The target was the cold-shock protein CspA from Nocardia, possibly a single domain of it. Its binding site combined aromatic side chains on neighboring strands with charged and polar residues in and around the loops. The binder was an antibody Fv. All structures and effects described here were computed, and none was measured experimentally.

Target sequence: MPEGSVKWFNIERGFGFIANDDGSDIYVHYTEIPSNRKNEDGYRYLRPEERVEFEIADGENDRLKAIDIRLVN

Starting Fv: VH: QVQLVQSGAEVKKPGSSVKVSCKASGGDSDFRSTFMSWVRQAPGQGLEWMGGILIVIDTINYAQKFQGRVTITADESTSTAYMELSSLRSEDTAVYYCARHDYETNEDVWGQGTTVTVSS VL: DIQMTQSPSSVSTSVGDRVTITCRASQDINKLLAWYQQKPGKAPKLLIYDASNLQSGVPSRFSGSGSGTDFTLTISTLQPEDFATYYCQQDSLYTWTFGGGTKVDIK

Predicted structure:
């Protein structure tokens, strides 16, 4: 199961990047964040440095994306 | 410290095409978090968005007015974006800007503008 | 395409005055609204992003407010360098739309 740390996440735009432990940066969209993880305004979010597990899927134009995000300790 | 440098002014005839380049230079250019836009301004007129690309997912959107006439591309290896406008008319005479907004840092940078004059 | 209706189209005013410019979006854009300043012969300069966030290096006399469809830019005490044209810009759905502009001129 791929693991990494959140590099950054723009809550208002709903996307960001995870620094995968293999050294690559992986795109993540807010819809892949657990639906019960929301701020006061109802937006799904990640914070820099948070540890996550995820699956890797093909995105558009041969780019990779992270799916099914799960926060870990 | 990042600068966007655009290609030089162009004089074009009606019915031709123009391709304007926009190269990011200086600083630490990271295209992945950026939205690159093309905006034009006719003499004495306001700003008009033509289209843009979110580099990380290669998602391109065009303003409805320009759909079918404008093509936006980017080359990550050279940090250069391009906008091509076809079937030029005199009303396409304008200054064409590239603009970059970084969603990680909120840095906002505009090119110097490229004047395109369309006349017979 | 999302339309932005900006008003007024121009205002004649004096140094020291309070200036208020408004924008209305044709649909809910949350807080994804920016304000730009443009002087003749120059590229636009970002003042406010996400409706109310002051861009680095922009004087605190500039402020923005609003969410949803109605947005306001305020210049609390106009300075000589603030005579310019101002544009609102929606930045949602990976598209941009500019308002028609507001020219702020010396009275």

Numbering runs sequentially along each chain. H: and L: mark the antibody's heavy and light chains, and unprefixed residues belong to the target. Initially, the heavy chain covered Trp8, Phe15, Phe17 and Tyr27, while the light chain met Glu12, Arg13 and Tyr43. Each step was compared with the parent, the best design up to that point.

## Step 1: CDR-H1 and CDR-H2

With H:p.Arg32Tyr and H:p.Ile55Asp, predicted affinity rose. H:Arg32 had rested on Phe17 and formed a salt bridge with Asp25. Tyrosine gave up that bridge but packed against Phe17 and Arg63 and hydrogen-bonded to the Glu60 backbone. The backbone hydrogen bond from H:55 moved from Arg63 to Asn61. An aromatic ring plausibly suited the phenylalanine and arginine better, though neither swap was tested alone. Both were carried forward.

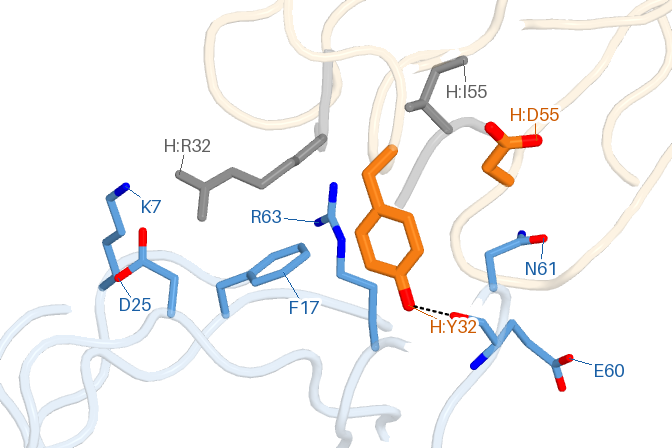
H:p.Arg32Tyr and H:p.Ile55Asp near Phe17, Asp25, Glu60, Asn61 and Arg63, with old side chains gray, new ones orange and target residues blue. Each close-up shows one of several predicted models, with close polar atoms joined by dashes; a bond that most other predictions lack is treated as absent in the text.

## Step 2: CDR-L3

The pair L:p.Asp91Asn and L:p.Leu93Ile was predicted to bind worse. L:Asp91 had held Arg13 through packing, a backbone hydrogen bond and a salt bridge, while L:Leu93 had no consistent partner. The variant could not be placed reliably on the target, so it was unclear whether the lost charge or the altered loop mattered. The parent stayed.

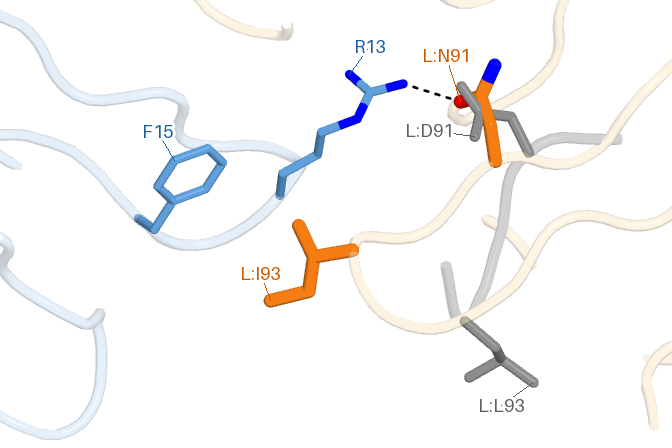
L:p.Asp91Asn and L:p.Leu93Ile with Arg13 and Phe15.

## Step 3: CDR-H2, CDR-H3 and CDR-L1

Predicted affinity fell sharply with H:p.Ile57Tyr, H:p.Glu104Met and L:p.Asn30Tyr. In the parent, H:Ile57 lay against Tyr27, H:Glu104 packed on and hydrogen-bonded to Trp8, and L:Asn30 hydrogen-bonded to Tyr43. No dependable pose emerged. Methionine is a poor hydrogen-bond partner and the tyrosines added bulk, so any of these discarded swaps could have contributed.

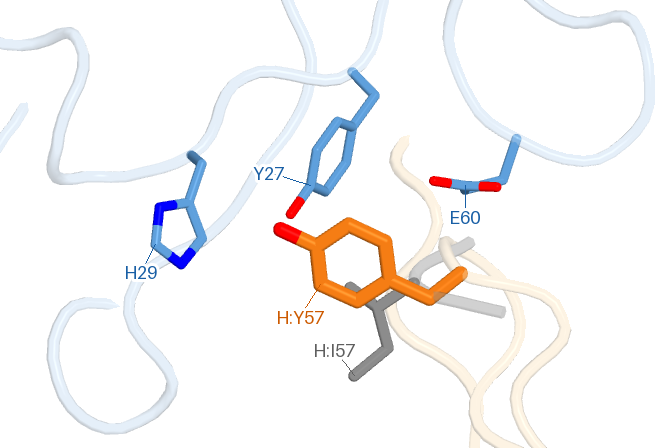
H:p.Ile57Tyr laid onto the parent's pose, near Tyr27, His29 and Glu60.

## Step 4: CDR-H1 and CDR-H2

H:p.Tyr32Leu with H:p.Val56Met had a negative predicted effect and was dropped. Leucine lacked the ring and hydroxyl with which H:Tyr32 had met Phe17, Arg63 and Glu60. Methionine put a long, flexible chain where compact H:Val56 had fitted against Phe15 and Tyr27. Hydrophobicity alone was perhaps insufficient, although the new contacts could not be resolved.

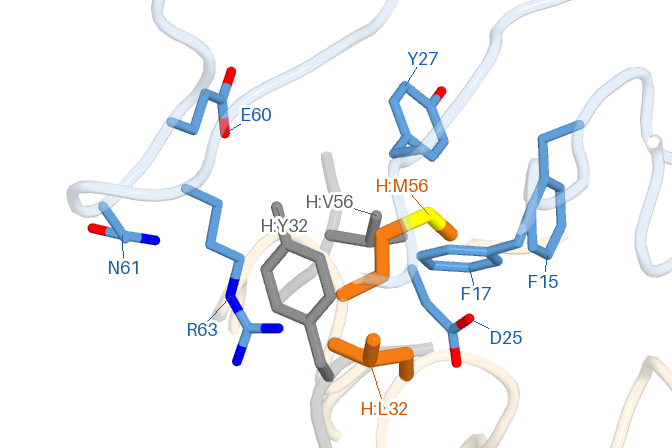
H:p.Val56Met and H:p.Tyr32Leu among Phe15, Phe17, Tyr27, Glu60 and Arg63.

## Step 5: CDR-H3 and CDR-L3

H:p.Glu104Asp, L:p.Asp91Gln and L:p.Tyr94Phe were predicted to be very harmful together. Aspartate kept the charge of H:Glu104 but had less reach toward Trp8. Glutamine removed the charge facing Arg13, and phenylalanine lacked the hydroxyl of L:Tyr94, which had hydrogen-bonded to the Arg13 backbone. Even these conservative swaps left no trustworthy pose, and the parent remained.

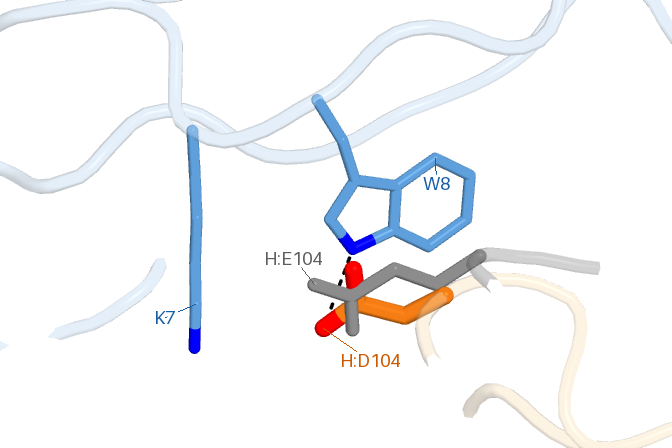
H:p.Glu104Asp beside Lys7 and Trp8.

## Step 6: CDR-H1 and CDR-L3

Predicted affinity was lower after H:p.Ser33Thr and L:p.Asp91Arg, so neither was kept. H:Ser33 had sat against Phe17, where threonine added a branch. Arginine at L:91 reversed the charge that had paired with Arg13. Repulsion was a reasonable suspect, but the binding geometry was too uncertain to confirm it.

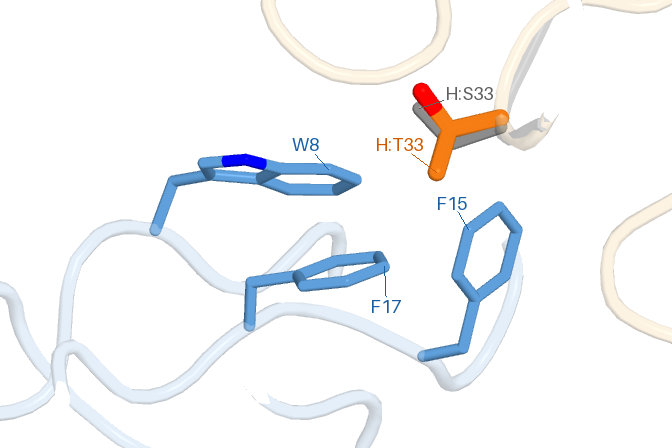
H:p.Ser33Thr near Trp8, Phe15 and Phe17.

## Step 7: CDR-H3 and CDR-L3

The variant carrying H:p.Tyr103Asp and L:p.Tyr94Thr was predicted to bind much worse. H:Tyr103 had packed among Trp8, Arg13 and Phe15, with a backbone hydrogen bond to Asn10. A small charged group probably could not fill that space, and threonine may have been too short to reach the Arg13 backbone from L:94. The variant had no reliable pose and was set aside.

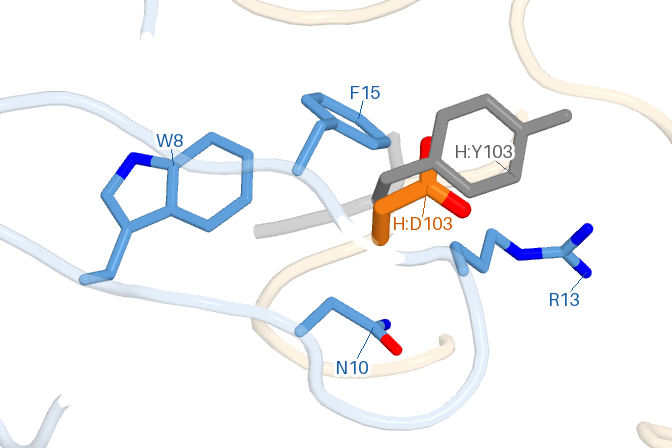
H:p.Tyr103Asp with Trp8, Asn10, Arg13 and Phe15.

## Step 8: CDR-H1, CDR-H2 and CDR-L3

H:p.Ser33Gln, H:p.Asp58Gly and L:p.Asp91Asn had a positive predicted effect. The longer H:Gln33 reached Trp8 as well as Phe17. H:Asp58 had pressed against the similarly charged Glu60, which glycine only grazed, presumably easing repulsion. L:Asn91 replaced the Arg13 salt bridge with a hydrogen bond and kept the backbone bond.

That asparagine had also appeared in the weaker variant of step 2, so its own contribution remained uncertain. All three swaps entered the new parent.

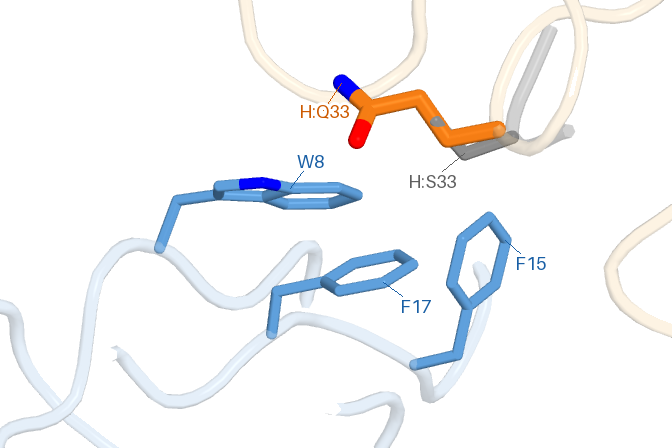
H:p.Ser33Gln near Trp8, Phe15 and Phe17.

## Step 9: CDR-H1 and CDR-H3

Combining H:p.Tyr32Phe with H:p.Glu104Lys made predicted affinity much lower. H:Phe32 held none of the tyrosine's contacts steadily, suggesting that the hydroxyl had anchored the ring. H:Lys104 still lay on Trp8 but lost the hydrogen bond. Elsewhere, H:Gln33 left Trp8 and H:Val56 left Phe15, and new polar contacts with Lys7 and Asp25 apparently did not compensate. The parent was retained.

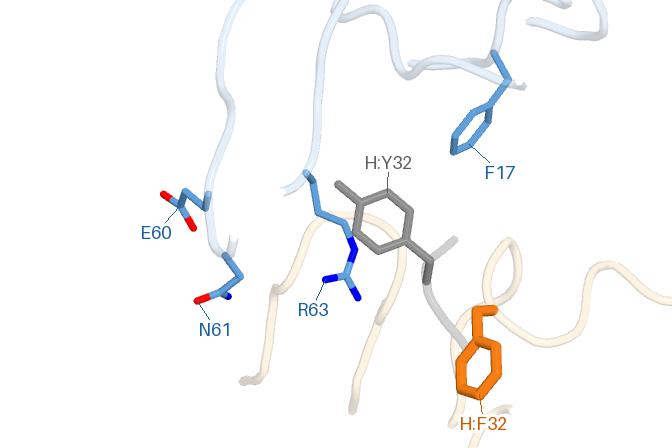
H:p.Tyr32Phe with Phe17, Glu60, Asn61 and Arg63.

## Step 10: CDR-H1 and CDR-H3

The predicted effect of H:p.Asp30Pro plus H:p.Glu104Leu was strongly negative. Proline removed the acid that formed a salt bridge with Arg63 in the parent, and may have constrained the loop. Leucine's side chain could not hydrogen-bond to Trp8. Without a credible pose these explanations stayed tentative, and both swaps were discarded.

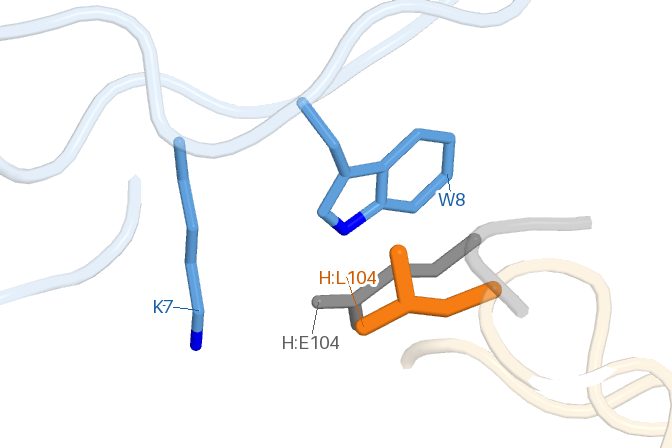
H:p.Glu104Leu beside Lys7 and Trp8.

## Step 11: CDR-H1

H:p.Asp28Ser and H:p.Thr34Val were predicted to be helpful. Neither position touched the target consistently before or after, so contacts did not explain the gain. An indirect effect on the loop carrying H:Tyr32 and H:Gln33 was possible. This variant became the parent.

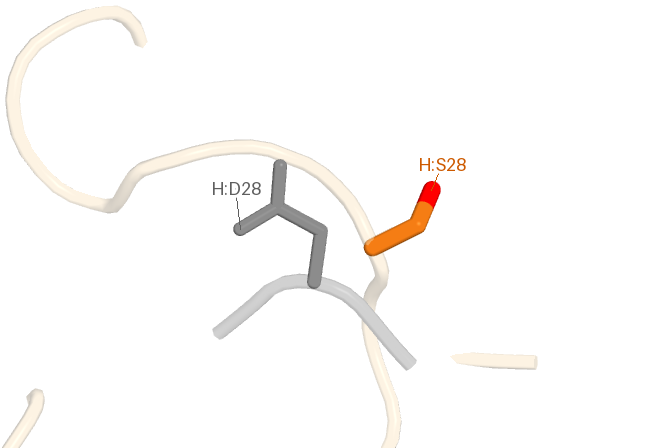
H:p.Asp28Ser, with no target residue close enough to be drawn.

## Step 12: CDR-H1 and CDR-H3

Under H:p.Tyr32Arg and H:p.Glu104Ile, predicted affinity fell steeply. The starting arginine returned to H:32, replacing the ring that had rested on Phe17 and Arg63. Isoleucine, like leucine before it, offered Trp8 no polar partner. No convincing complex was modelled, and the parent stood.

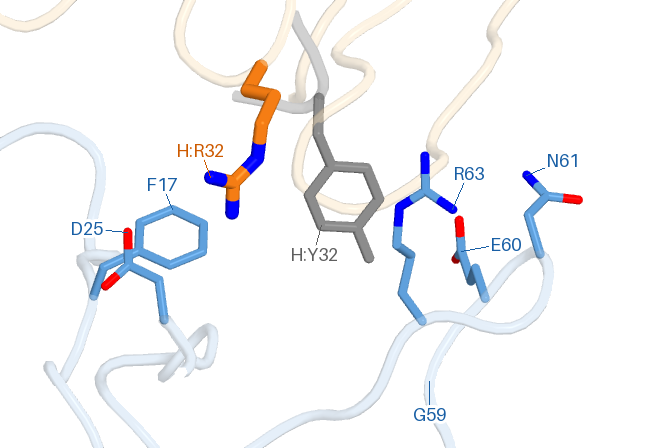
H:p.Tyr32Arg near Phe17, Asp25, Glu60 and Arg63.

## Step 13: CDR-H2 and CDR-L3

H:p.Val56His together with L:p.Tyr94Val was predicted to bind far worse and was not kept. H:Val56 had nestled among Phe15, Phe17 and Tyr27, a patch that may have disfavored a larger, more polar ring. L:Tyr94 only brushed Arg13 and Phe15 in this parent, although it might have supported neighboring loops. The variant's placement was unresolved.

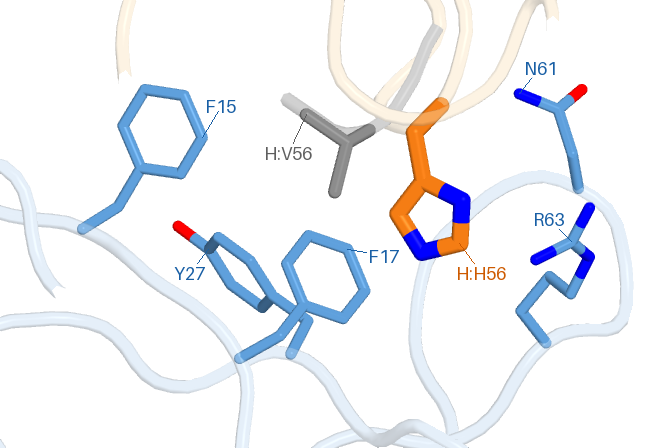
H:p.Val56His laid onto the parent's pose, near Phe15, Phe17 and Tyr27.

## Step 14: CDR-H2 and CDR-H3

Predicted affinity was far lower with H:p.Gly58Ser and H:p.Tyr103Phe. Locally, little seemed amiss: H:Ser58 packed on Glu60 and hydrogen-bonded to Asn61, while H:Phe103 preserved the tyrosine's contacts. However, CDR-H1 lost the bond from H:Tyr32 to Glu60, the packing of H:Gln33 on Trp8 and the salt bridge from H:Asp30 to Arg63. These losses may have outweighed the gains, which included H:Asp55 pairing with Arg63. The parent stayed.

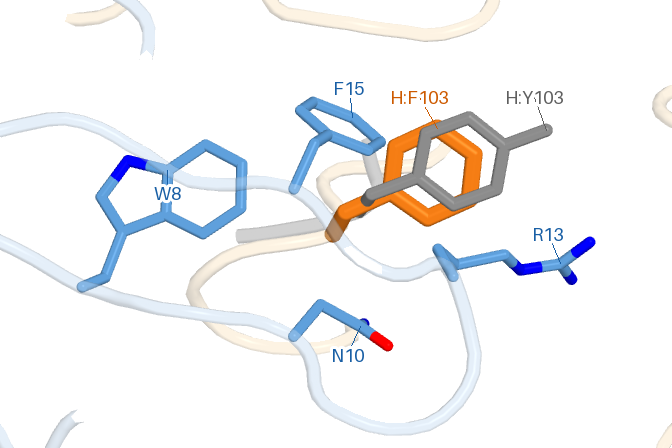
H:p.Tyr103Phe among Trp8, Asn10, Arg13 and Phe15.

## Step 15: CDR-H1 and CDR-L3

H:p.Tyr32His and L:p.Tyr94Asn were predicted to be highly harmful, and both were dropped. Histidine kept a ring at H:32 but probably lacked the reach to link Phe17 with the Glu60 backbone. Asparagine removed the ring that had skimmed Arg13 and Phe15. The pose was too doubtful to show new contacts.

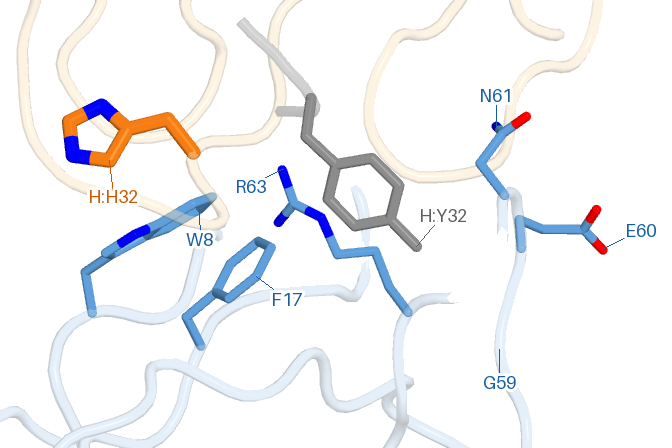
H:p.Tyr32His laid onto the parent's pose, near Phe17, Glu60 and Arg63.

## Step 16: CDR-H3, CDR-L1 and CDR-L3

For H:p.Glu104Lys, L:p.Leu32Ile and L:p.Asn91Gln, the predicted effect was large and negative. L:Ile32 still packed on Glu12 and Arg13, and L:Gln91 kept the hydrogen bonds to Arg13. Lysine again lost the hydrogen bond to Trp8. The whole pose shifted, and H:Tyr32 lost its bond to Glu60 while H:Asp55 displaced H:Asp30 as a partner of Arg63. That rearrangement may have been costly, and the parent remained.

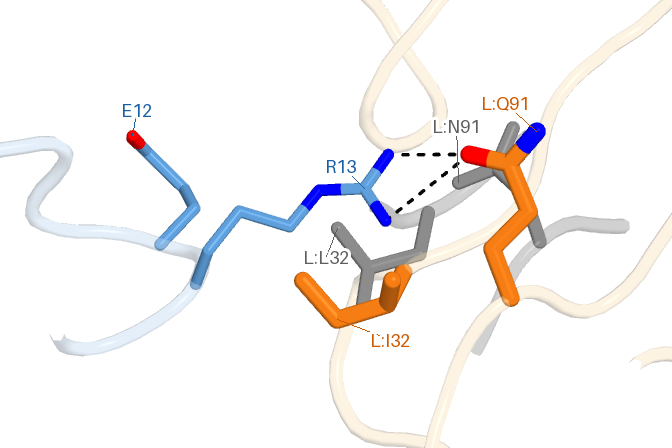
L:p.Leu32Ile and L:p.Asn91Gln with Glu12 and Arg13.

## Step 17: CDR-H1, CDR-L1 and CDR-L3

H:p.Gln33Thr, L:p.Asn30Ser and L:p.Asn91Asp lowered predicted affinity greatly. Threonine still touched Trp8 and Phe17, serine traded a glancing contact with Tyr43 for a hydrogen bond to Glu12, and aspartate restored the Arg13 salt bridge. Yet H:Tyr103 lost Trp8 and Asn10, and H:Tyr32 lost Glu60. Added charge pairing apparently could not replace those contacts, and the swaps were rejected.

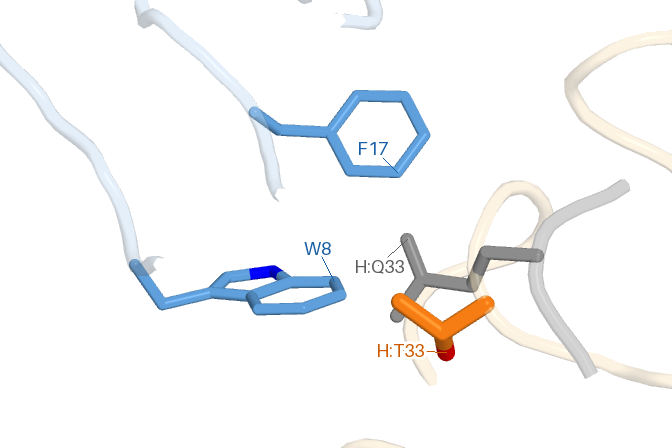
H:p.Gln33Thr beside Trp8 and Phe17.

## The resulting design

The best design was the parent made in step 11, which combined the swaps of steps 1, 8 and 11. It was predicted to bind far better than the starting Fv, with moderate confidence in the modelled interface.

Final Fv: VH: QVQLVQSGAEVKKPGSSVKVSCKASGGSSDFYQVFMSWVRQAPGQGLEWMGGILDVIGTINYAQKFQGRVTITADESTSTAYMELSSLRSEDTAVYYCARHDYETNEDVWGQGTTVTVSS VL: DIQMTQSPSSVSTSVGDRVTITCRASQDINKLLAWYQQKPGKAPKLLIYDASNLQSGVPSRFSGSGSGTDFTLTISTLQPEDFATYYCQQNSLYTWTFGGGTKVDIK

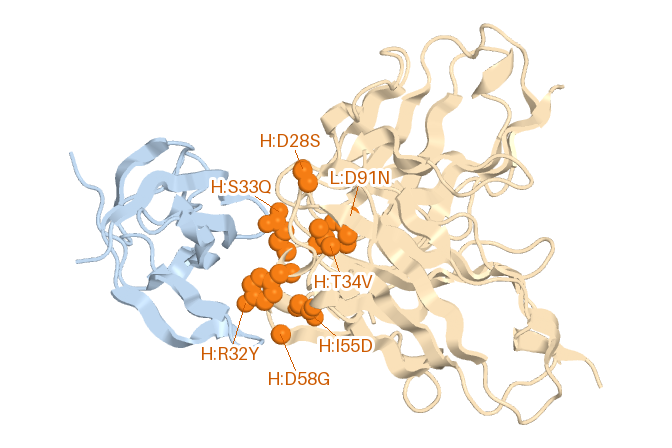
The whole final complex, with the target pale blue, the binder pale orange and side chains that differ from the start shown as orange spheres.

## What the target wanted

The predictions favored close coverage of the aromatic face, secured by hydrogen bonds. That meant compact hydrophobic H:Val56 against Phe15, Phe17 and Tyr27, with H:Ile57 alongside, and a long polar H:Gln33 across Trp8 and Phe17. Tyrosine was favored at H:32, linking Phe17, Arg63 and the Glu60 backbone, and at H:103, among Trp8, Arg13 and Phe15. At H:104, glutamate supplied both length and a hydrogen-bond acceptor for Trp8.

Around the rim, the favored design placed H:Asp30 and framework H:Glu76 against Arg63, H:Asp55 at Asn61, and glycine at H:58 beside Glu60. L:Leu32 and neutral, polar L:Asn91 met Arg13.

The predictions argued against replacing H:Tyr32, H:Tyr103, H:Glu104 or even the lightly engaged L:Tyr94. They also disfavored enlarging H:Val56, placing an acid at H:58 or a positive charge at L:91, and gaining salt bridges at the expense of the central contacts. Because swaps were always made in groups, each single-position preference remained an inference.